# Editing a minibinder against a histidine triad nucleotide-binding protein

The target is a histidine triad nucleotide-binding protein from Alphaproteobacteria.

Target sequence: MYNSDNVFAKILGGQIPCKQVYSNEYALAFCDVNPRAKTHVLVIPRGAYTDIYDFTANAPAELQRGFWDAVRATVDTLGLNGNFRVVANTGAGAGQSVFHFHLHIMSDERFKTDF

Starting minibinder: GDEELKKKLEEFKEELVKEYGENKVNQFFDILGYYILLSYAEKEEPTEDSFIKYLKKNSEADEETIELFRKIFRELIKKFGKRVFEFLANQ

Structure prediction before any mutation:
Amino acid sequence: MYNSDNVFAKILGGQIPCKQVYSNEYALAFCDVNPRAKTHVLVIPRGAYTDIYDFTANAPAELQRGFWDAVRATVDTLGLNGNFRVVANTGAGAGQSVFHFHLHIMSDERFKTDF
Amino acid sequence: GDEELKKKLEEFKEELVKEYGENKVNQFFDILGYYILLSYAEKEEPTEDSFIKYLKKNSEADEETIELFRKIFRELIKKFGKRVFEFLANQ
């Protein structure tokens, strides 16, 4: 189910470098290597969870709280002034390409799409 | 300079999107970006063969997608040369 050879696991292990934005005991935030907005940062937990469904079901409470603290701290670090999207894609059909749970924090002057 | 390369690369990406769709093109550049970062961390030069080996090991791409990404990788190098790798690793 979770494949530990994925690129985000390698980033967490220090095998692949990243442009770090924020880090705490429970999560790492770093710039997307292929940015699709003026601000495009990923936040990943420091644990082996495939997607949001896996993470919310199986991560310990402390890890889940620390992860959301990291999301908040990342937004603060980026100075987004209350204007950003947080997106979680689940499954290849919904656009998930790395099967380590991650959130996209995105901000731009004007998004082209509403939901 | 880097601004000219950035502009031409965006045009190249737009042409690819018209032909293959935004999702496929984003998938390609996501995978390529991390492959380049790994290659530099291991002090290895990015090549088509090692990119395809990486793609097979690090994705669930089917054979059709693998051959498509091989083709796009070749076109990228032909148009921009190897200098594009440093740009993609640092954007």
């Amino acid at each position: 189910m979770y494949n530990s050879d994925n690129v985000f696991a390698k980033i967490l292990g220090g095998q692949i470098p990243c442009k770090q934005v924020y880090s705490n005991e429970y999560a790492l935030a770093f710039c997307d290597v292929n940015p699709r907005a003026k601000t495009h940062v990923l936040v990943i937990p420091r644990g082996a969870y495939t997607d949001i469904y896996d993470f919310t079901a199986n991560a310990p409470a402390e890890l889940q709280r620390g992860f959301w603290d990291a999301v908040r701290a990342t937004v603060d670090t980026l100075g987004l002034n209350g204007n950003f999207r947080v997106v979680a894609n689940t499954g290849a059909g919904a656009g998930q390409s790395v099967f380590h749970f991650h959130l996209h924090i995105m901000s731009d002057e004007r998004f082209k799409t509403d939901f | 300079g880097d601004e000219e390369l950035k502009k031409k690369l965006e045009e190249f990406k737009e042409e690819l999107v018209k032909e293959y769709g935004e999702n496929k093109v984003n998938q390609f550049f996501d995978i390529l970006g991390y492959y380049i970062l790994l290659s530099y961390a291991e002090k290895e030069e990015p090549t088509e063969d090692s990119f395809i080996k990486y793609l097979k090991k690090n994705s669930e791409a089917d054979e059709e997608t693998i051959e498509l990404f091989r083709k796009i990788f070749r076109e990228l190098i032909k148009k921009f040369g190897k200098r594009v790798f440093e740009f993609l690793a640092n954007q």

All structures and binding changes described here are computational predictions, not laboratory observations.

## p.Phe29Tyr

Is predicted binding diminished in the binder's p.Phe29Tyr mutant? Yes, it is diminished relative to the starting sequence, which remains the working design.

Phe29, on binder helix 2, only grazes target Asn34. Tyrosine adds a hydroxyl and rests more fully against that residue. However, the binder's terminal Gln91 loses its hydrogen bond to the backbone of target Val33 and its contact with target Pro35, which may outweigh the local gain.

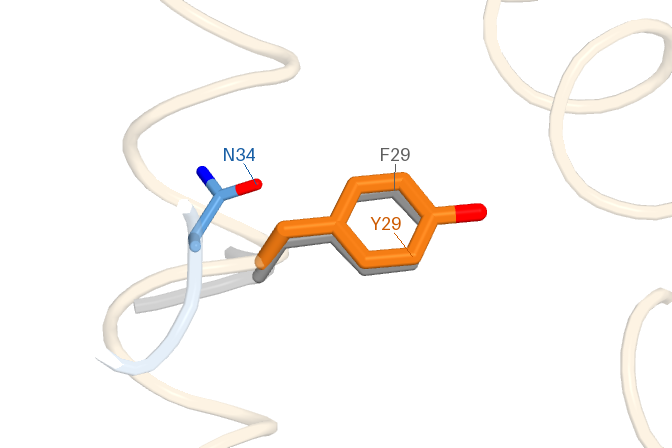
The p.Phe29Tyr edit beside target Asn34, with the old side chain in gray, the new one in orange and the target in blue. Only one of the repeated predictions is pictured each time, with dashes for its possible hydrogen bonds; a bond that most other predictions lack is treated as absent in the text.

## p.Tyr34Gln

Does p.Tyr34Gln help, hurt or make no difference? It hurts predicted binding and is dropped.

Tyr34, on binder helix 2, lies against the target's hydrophobic Val7, Phe8 and Val33. Glutamine keeps Val7, reaches target Val98 and hydrogen-bonds to target Ser97, but gives up Phe8 and Val33. A flexible polar side chain seems a poor substitute for an aromatic ring on this greasy surface.

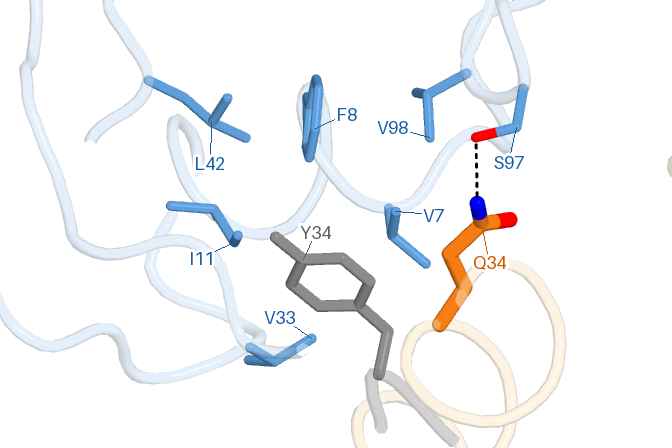
The p.Tyr34Gln edit among target Val7, Phe8, Ile11, Val33, Leu42, Ser97 and Val98.

## p.Phe29Thr

Is p.Phe29Thr affinity-enhancing, affinity-reducing or affinity-neutral? It is predicted to be strongly affinity-reducing, so Phe29 stays.

A backbone hydrogen bond replaces the light touch on target Asn34. Meanwhile, hydrogen bonds disappear between binder Asp30 and target Asn34, binder Asn90 and target Lys19, and binder Gln91 and target Val33. Threonine is small, branches close to the backbone and is less suited to helices, so it may support this region poorly.

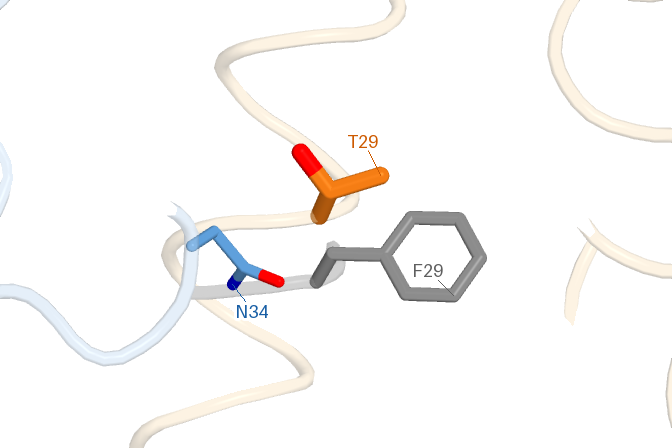
The p.Phe29Thr edit next to target Asn34.

## p.Leu38Asp

What is the call on p.Leu38Asp: keep, cut or indifferent? Cut; modelled binding worsens.

Leu38, on binder helix 2, leans on target Ile16. Aspartate retains that contact and forms a salt bridge with target Lys10. Binder Ala41 also meets Ile16, and binder Lys57 pairs with target Asp5. These gains do not explain the decline; one possibility is the cost of stripping water from a carboxylate beside a hydrophobic side chain.

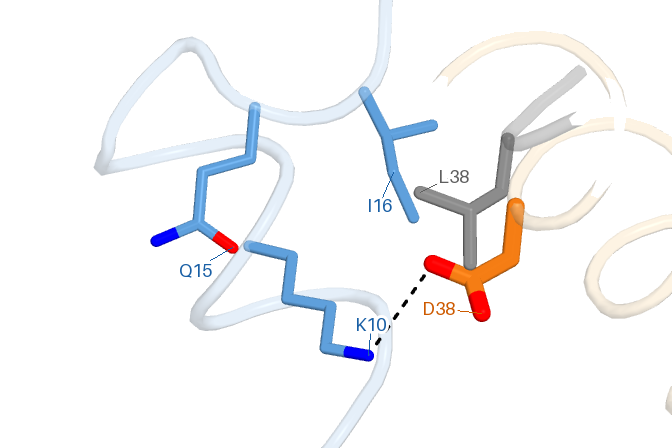
The p.Leu38Asp edit with target Lys10, Gln15 and Ile16.

## p.Tyr34Trp

What binding outcome is expected of p.Tyr34Trp relative to the working design? Binding is predicted to improve, and this mutant becomes the working design.

Tryptophan preserves tyrosine's contacts with target Val7, Phe8 and Val33 and extends to target Phe30, Asp32, Leu42 and Val98. Its larger ring system probably fills this mostly hydrophobic pocket more completely. Elsewhere, binder Ala41 meets target Ile16 as binder Leu37 leaves it, and binder Lys57 gains a salt bridge to target Asp5.

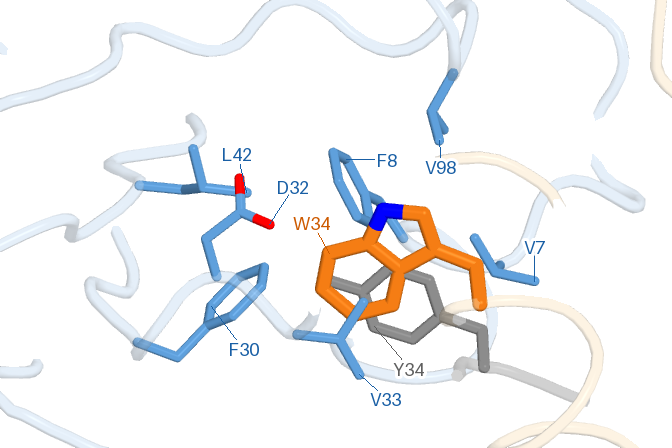
The p.Tyr34Trp edit among target Val7, Phe8, Phe30, Asp32, Val33, Leu42 and Val98.

## p.Tyr54Asn

Does the p.Tyr54Asn mutant hold the target more tightly? Seemingly not; its predicted grip stays similar, and the working design keeps Tyr54.

On binder helix 3, Tyr54 sits against target Val7, whereas the shorter asparagine makes no lasting contact. That interaction appears dispensable, perhaps because binder Trp34 also covers Val7.

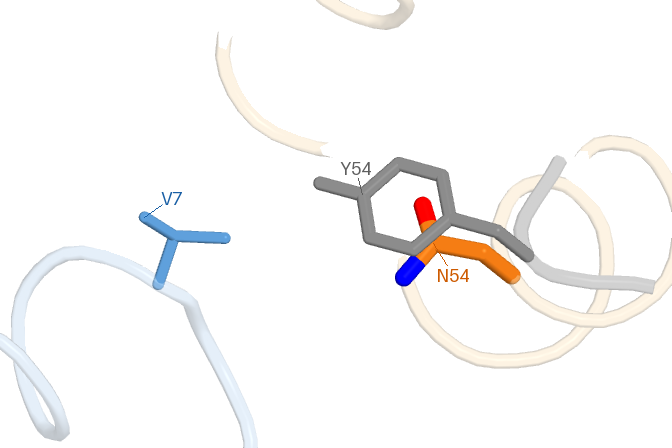
The p.Tyr54Asn edit near target Val7.

## p.Leu38Val

Is binding diminished in the p.Leu38Val mutant? No, computed binding is about the same, and Leu38 is retained.

Like leucine, valine contacts target Ile16, and it also touches target Val7. Binder Glu42 gains a salt bridge to target Lys10. Taken with the aspartate mutant, this suggests that hydrophobic character matters more here than exact shape.

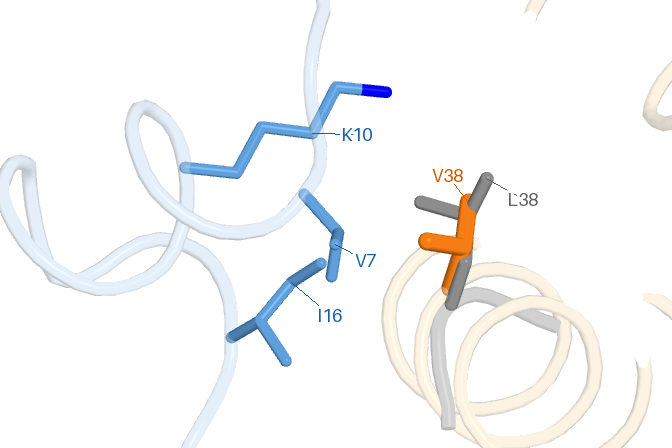
The p.Leu38Val edit with target Val7, Lys10 and Ile16.

## p.Phe29Gly

How does p.Phe29Gly rate: helpful, harmful or neutral? It is very harmful to predicted binding and is discarded.

Glycine brushes target Asn34 just as phenylalanine does, and binder Asn26 gains a backbone hydrogen bond to it. The losses lie at the binder's C-terminus, where Asn90 loses its bond to target Lys19 and Gln91 lets go of target Val33 and Pro35. Every replacement for Phe29 disturbs this end of the chain, so its ring may help hold the end in place.

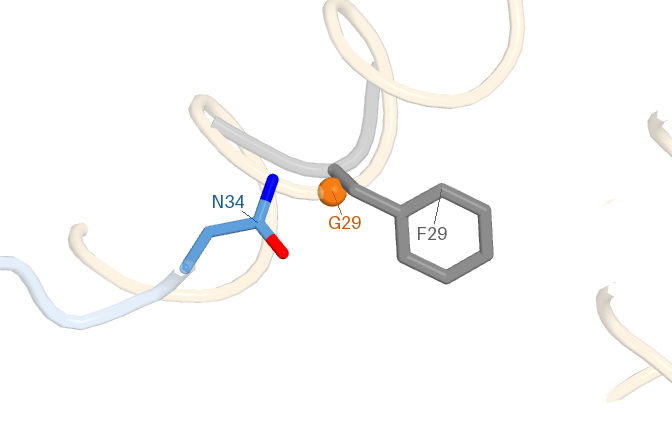
The p.Phe29Gly edit beside target Asn34.

## p.Gly33Pro

Which category fits p.Gly33Pro: affinity-enhancing, affinity-reducing or affinity-neutral? The prediction is sharply affinity-reducing, so Gly33 stays.

Binder Gly33 skims target Val33, and proline presses on it more fully. Other contacts appear, including a backbone hydrogen bond between binder Phe29 and target Asn34, but binder Asn90 and Gln91 lose their backbone hydrogen bonds with target Lys19. Proline lacks the amide hydrogen that a helix relies on and plausibly distorts helix 2.

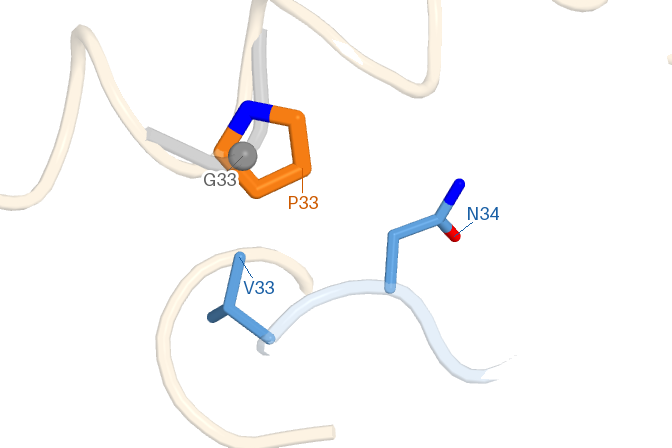
The p.Gly33Pro edit with target Val33 and Asn34.

## p.Leu88Pro

Keep, cut or indifferent for p.Leu88Pro? Cut; predicted binding worsens greatly.

Leu88, on binder helix 5, hardly reaches target Val33, and proline has no stable target contact. Binder Leu37 shifts from target Val33 to Ile16, binder Asn90 loses its bond to target Lys19, and binder Gln91 leaves target Pro35. The leucine probably helps seat the last helix, a job that helix-breaking proline would do badly.

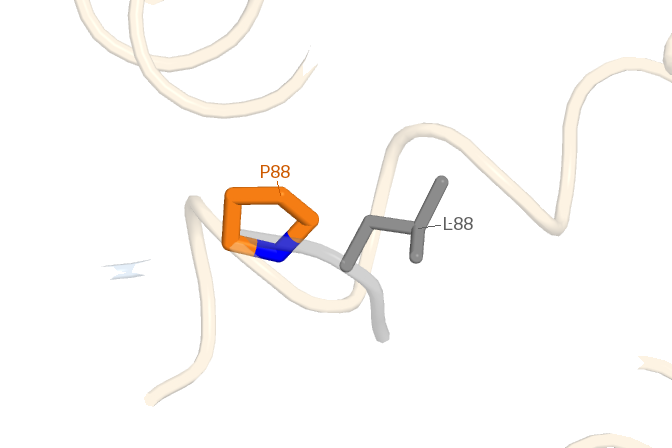
The p.Leu88Pro edit, with no target residue close enough to be drawn.

## p.Lys56Arg

How is p.Lys56Arg expected to compare with the working design? Its predicted binding is comparable, and the edit is not carried forward.

Neither side chain engages the target consistently from this position on binder helix 3, and the positive charge is conserved. Binder Glu60 picks up a contact with target Phe99, to no evident benefit.

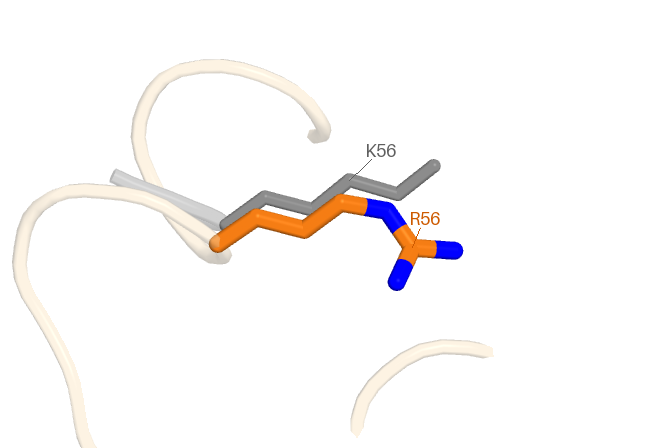
The p.Lys56Arg edit, with no target residue near enough to show.

## p.Leu88Trp

Does the p.Leu88Trp mutant hold on more tightly? Seemingly not; its modelled grip loosens greatly, and Leu88 stays.

Despite its size, tryptophan makes no persistent contact in place of leucine's faint one with target Val33. As with proline, binder Leu37 moves from Val33 to target Ile16, and binder Asn90 loses its bond to target Lys19. Binder Gln91 also loses its hydrogen bond to Val33. Similar damage from such different replacements suggests that leucine's fit within the binder is what matters.

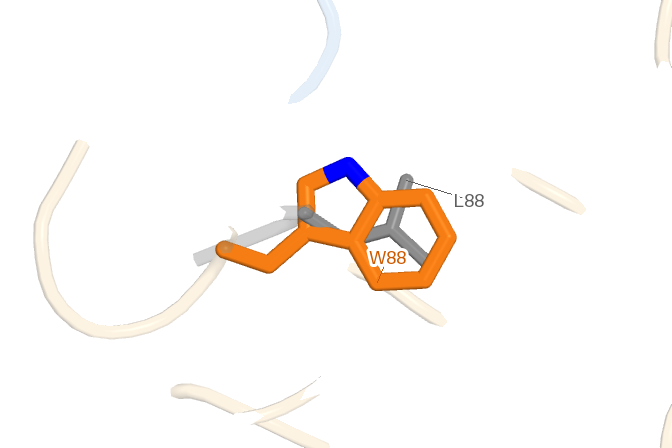
The p.Leu88Trp edit, with no target residue within drawing range.

## p.Asp30Tyr

Is binding diminished in the p.Asp30Tyr mutant? Yes, it is predicted to be severely diminished, and the edit is dropped.

In the working design, Asp30 on helix 2 hydrogen-bonds to target Asn34 and forms a salt bridge with target Arg36, although it sits near the like-charged target Asp32. The tyrosine mutant cannot be placed reliably on the target, so its contacts are unknown. Lost charge and added bulk are both possible causes.

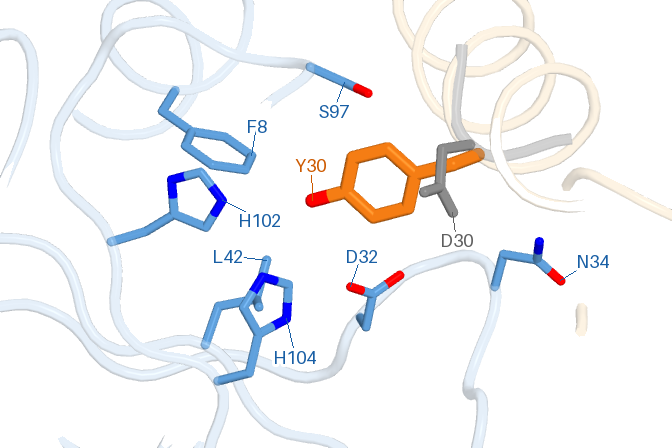
The p.Asp30Tyr edit with target Phe8, Asp32, Asn34, Leu42, Ser97, His102 and His104.

## p.Asn26Trp

Does p.Asn26Trp help, hurt or leave things level? It hurts computed binding, so Asn26 remains.

Both side chains lie against target Arg36 from binder helix 2. With tryptophan, however, binder Asp30 trades its links to target Asn34 and Arg36 for a hydrogen bond to target Ser97, and binder Gln91 loses its backbone bond with target Lys19. The large ring may crowd the polar network around Asp30.

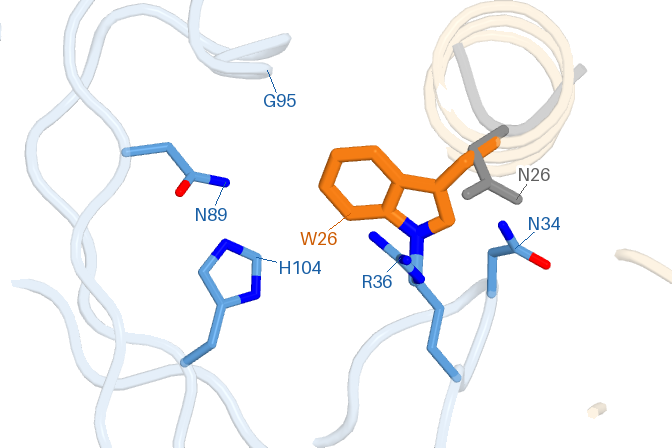
The p.Asn26Trp edit with target Asn34, Arg36, Asn89, Gly95 and His104.

## p.Ile77Leu

Does p.Ile77Leu count as affinity-enhancing, affinity-reducing or affinity-neutral? It is predicted to be affinity-neutral, and the working design is unchanged.

This swap of hydrophobic isomers on binder helix 4 involves no sustained target contact before or after. Binder Glu42 gains a salt bridge to target Lys10, while binder Gln91 loses its backbone bond with target Lys19. These shifts either cancel or matter little.

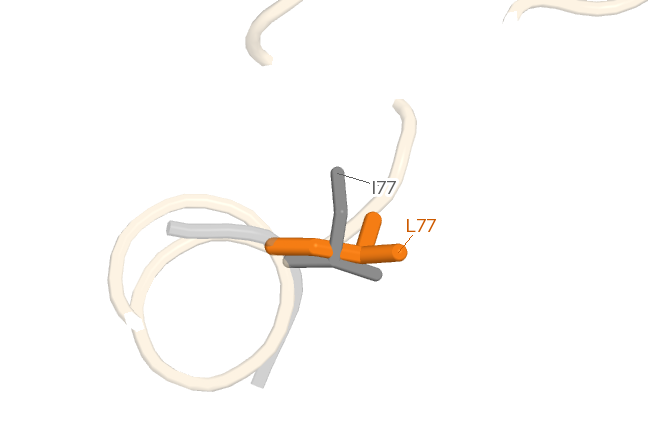
The p.Ile77Leu edit, with no target residue close enough to appear.

## p.Asp30Gln

What is the call on p.Asp30Gln: keep, cut or indifferent? Cut; expected binding is much worse.

Neutral glutamine removes the like-charge pairing with target Asp32, but it also forfeits the hydrogen bond to target Asn34 and the salt bridge to target Arg36. It makes only glancing contact with target Asp32, Val33, Asn34 and Ser97. Together with the tyrosine mutant, this suggests that the short carboxylate earns more from its partners than it pays in repulsion.

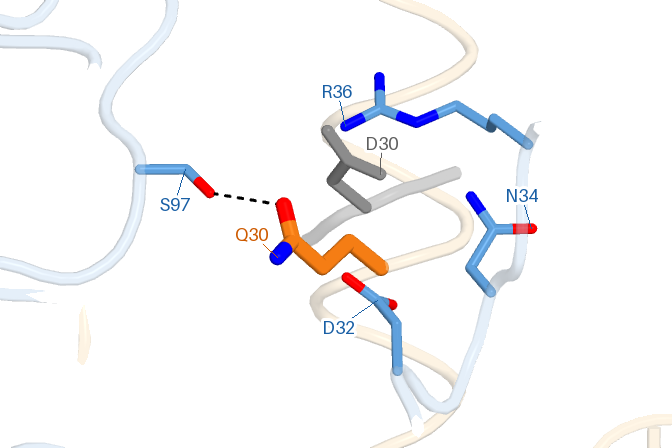
The p.Asp30Gln edit with target Asp32, Asn34, Arg36 and Ser97.

## p.Asn58Phe

What outcome is expected of p.Asn58Phe relative to the working design? Predicted binding improves, and the edit joins the working design.

Asn58, on binder helix 3, only brushes target Asp5 and Ser97. Phenylalanine settles against Asn3, Asp5 and Asn6 in the target's N-terminal loop. Those residues are polar, but a flat ring can still lie along their backbone and side-chain atoms, which may explain the gain.

Binder Glu42 also pairs with target Lys10, binder Glu60 meets target Phe99, and binder Gln91 loses its bond with target Lys19. Each of these shifts also occurs in a neutral mutant, so the ring's own contacts are the likelier cause.

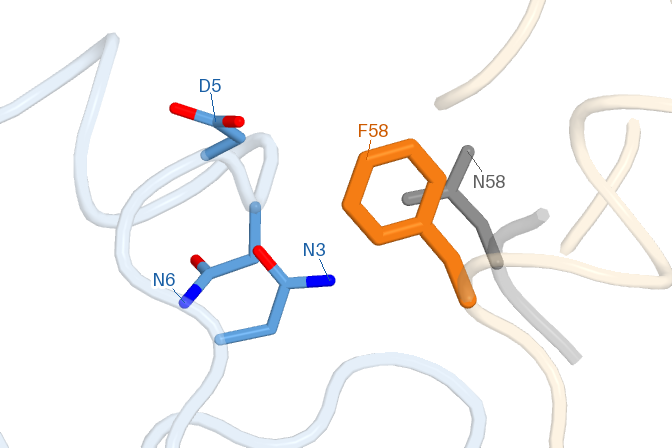
The p.Asn58Phe edit with target Asn3, Asp5 and Asn6.

## p.Tyr34Trp + p.Asn58Phe

The best design overall carries p.Tyr34Trp + p.Asn58Phe. It is predicted to bind far better than the starting minibinder, and its interface is modelled with confidence.

Final sequence: GDEELKKKLEEFKEELVKEYGENKVNQFFDILGWYILLSYAEKEEPTEDSFIKYLKKFSEADEETIELFRKIFRELIKKFGKRVFEFLANQ

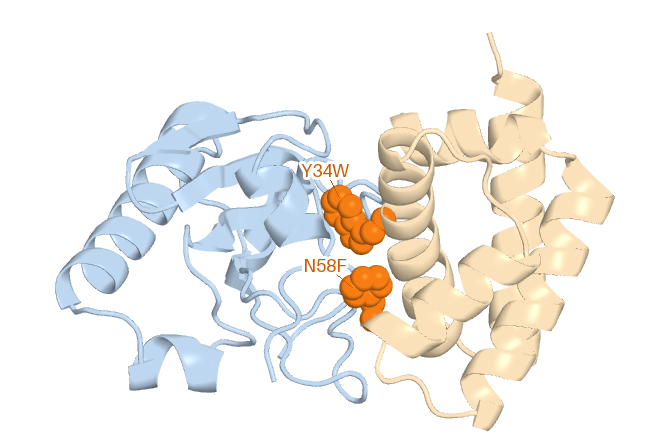
The whole final complex, with the target in pale blue, the binder in pale orange and the side chains from p.Tyr34Trp + p.Asn58Phe as orange spheres.

## What this target wants from a binder

The predictions favor an interface built around binder helix 2. Position 34 does best with a large aromatic, tryptophan, in the pocket lined by target Val7, Phe8, Phe30, Val33, Leu42 and Val98. Position 30 favors aspartate facing target Asn34 and Arg36, and position 38 suits leucine or valine against target Ile16. On binder helix 3, phenylalanine at 58 extends the interface along the target's N-terminal loop.

The predictions also favor keeping binder Phe29, Gly33 and Leu88. They make little direct contact but appear to support the binder's C-terminus where it meets target Lys19, Val33 and Pro35. Binder positions 54, 56 and 77 tolerate the edits tried without benefiting.

The modelled outcomes argue against proline at binder positions 33 and 88, tryptophan at 26 or 88, glutamine at 34, a negative charge at 38 and removal of the charge at 30. A new hydrogen bond or salt bridge is not enough by itself: both predicted gains come from aromatic side chains that cover more of the target while leaving the bonds of binder Asp30 intact.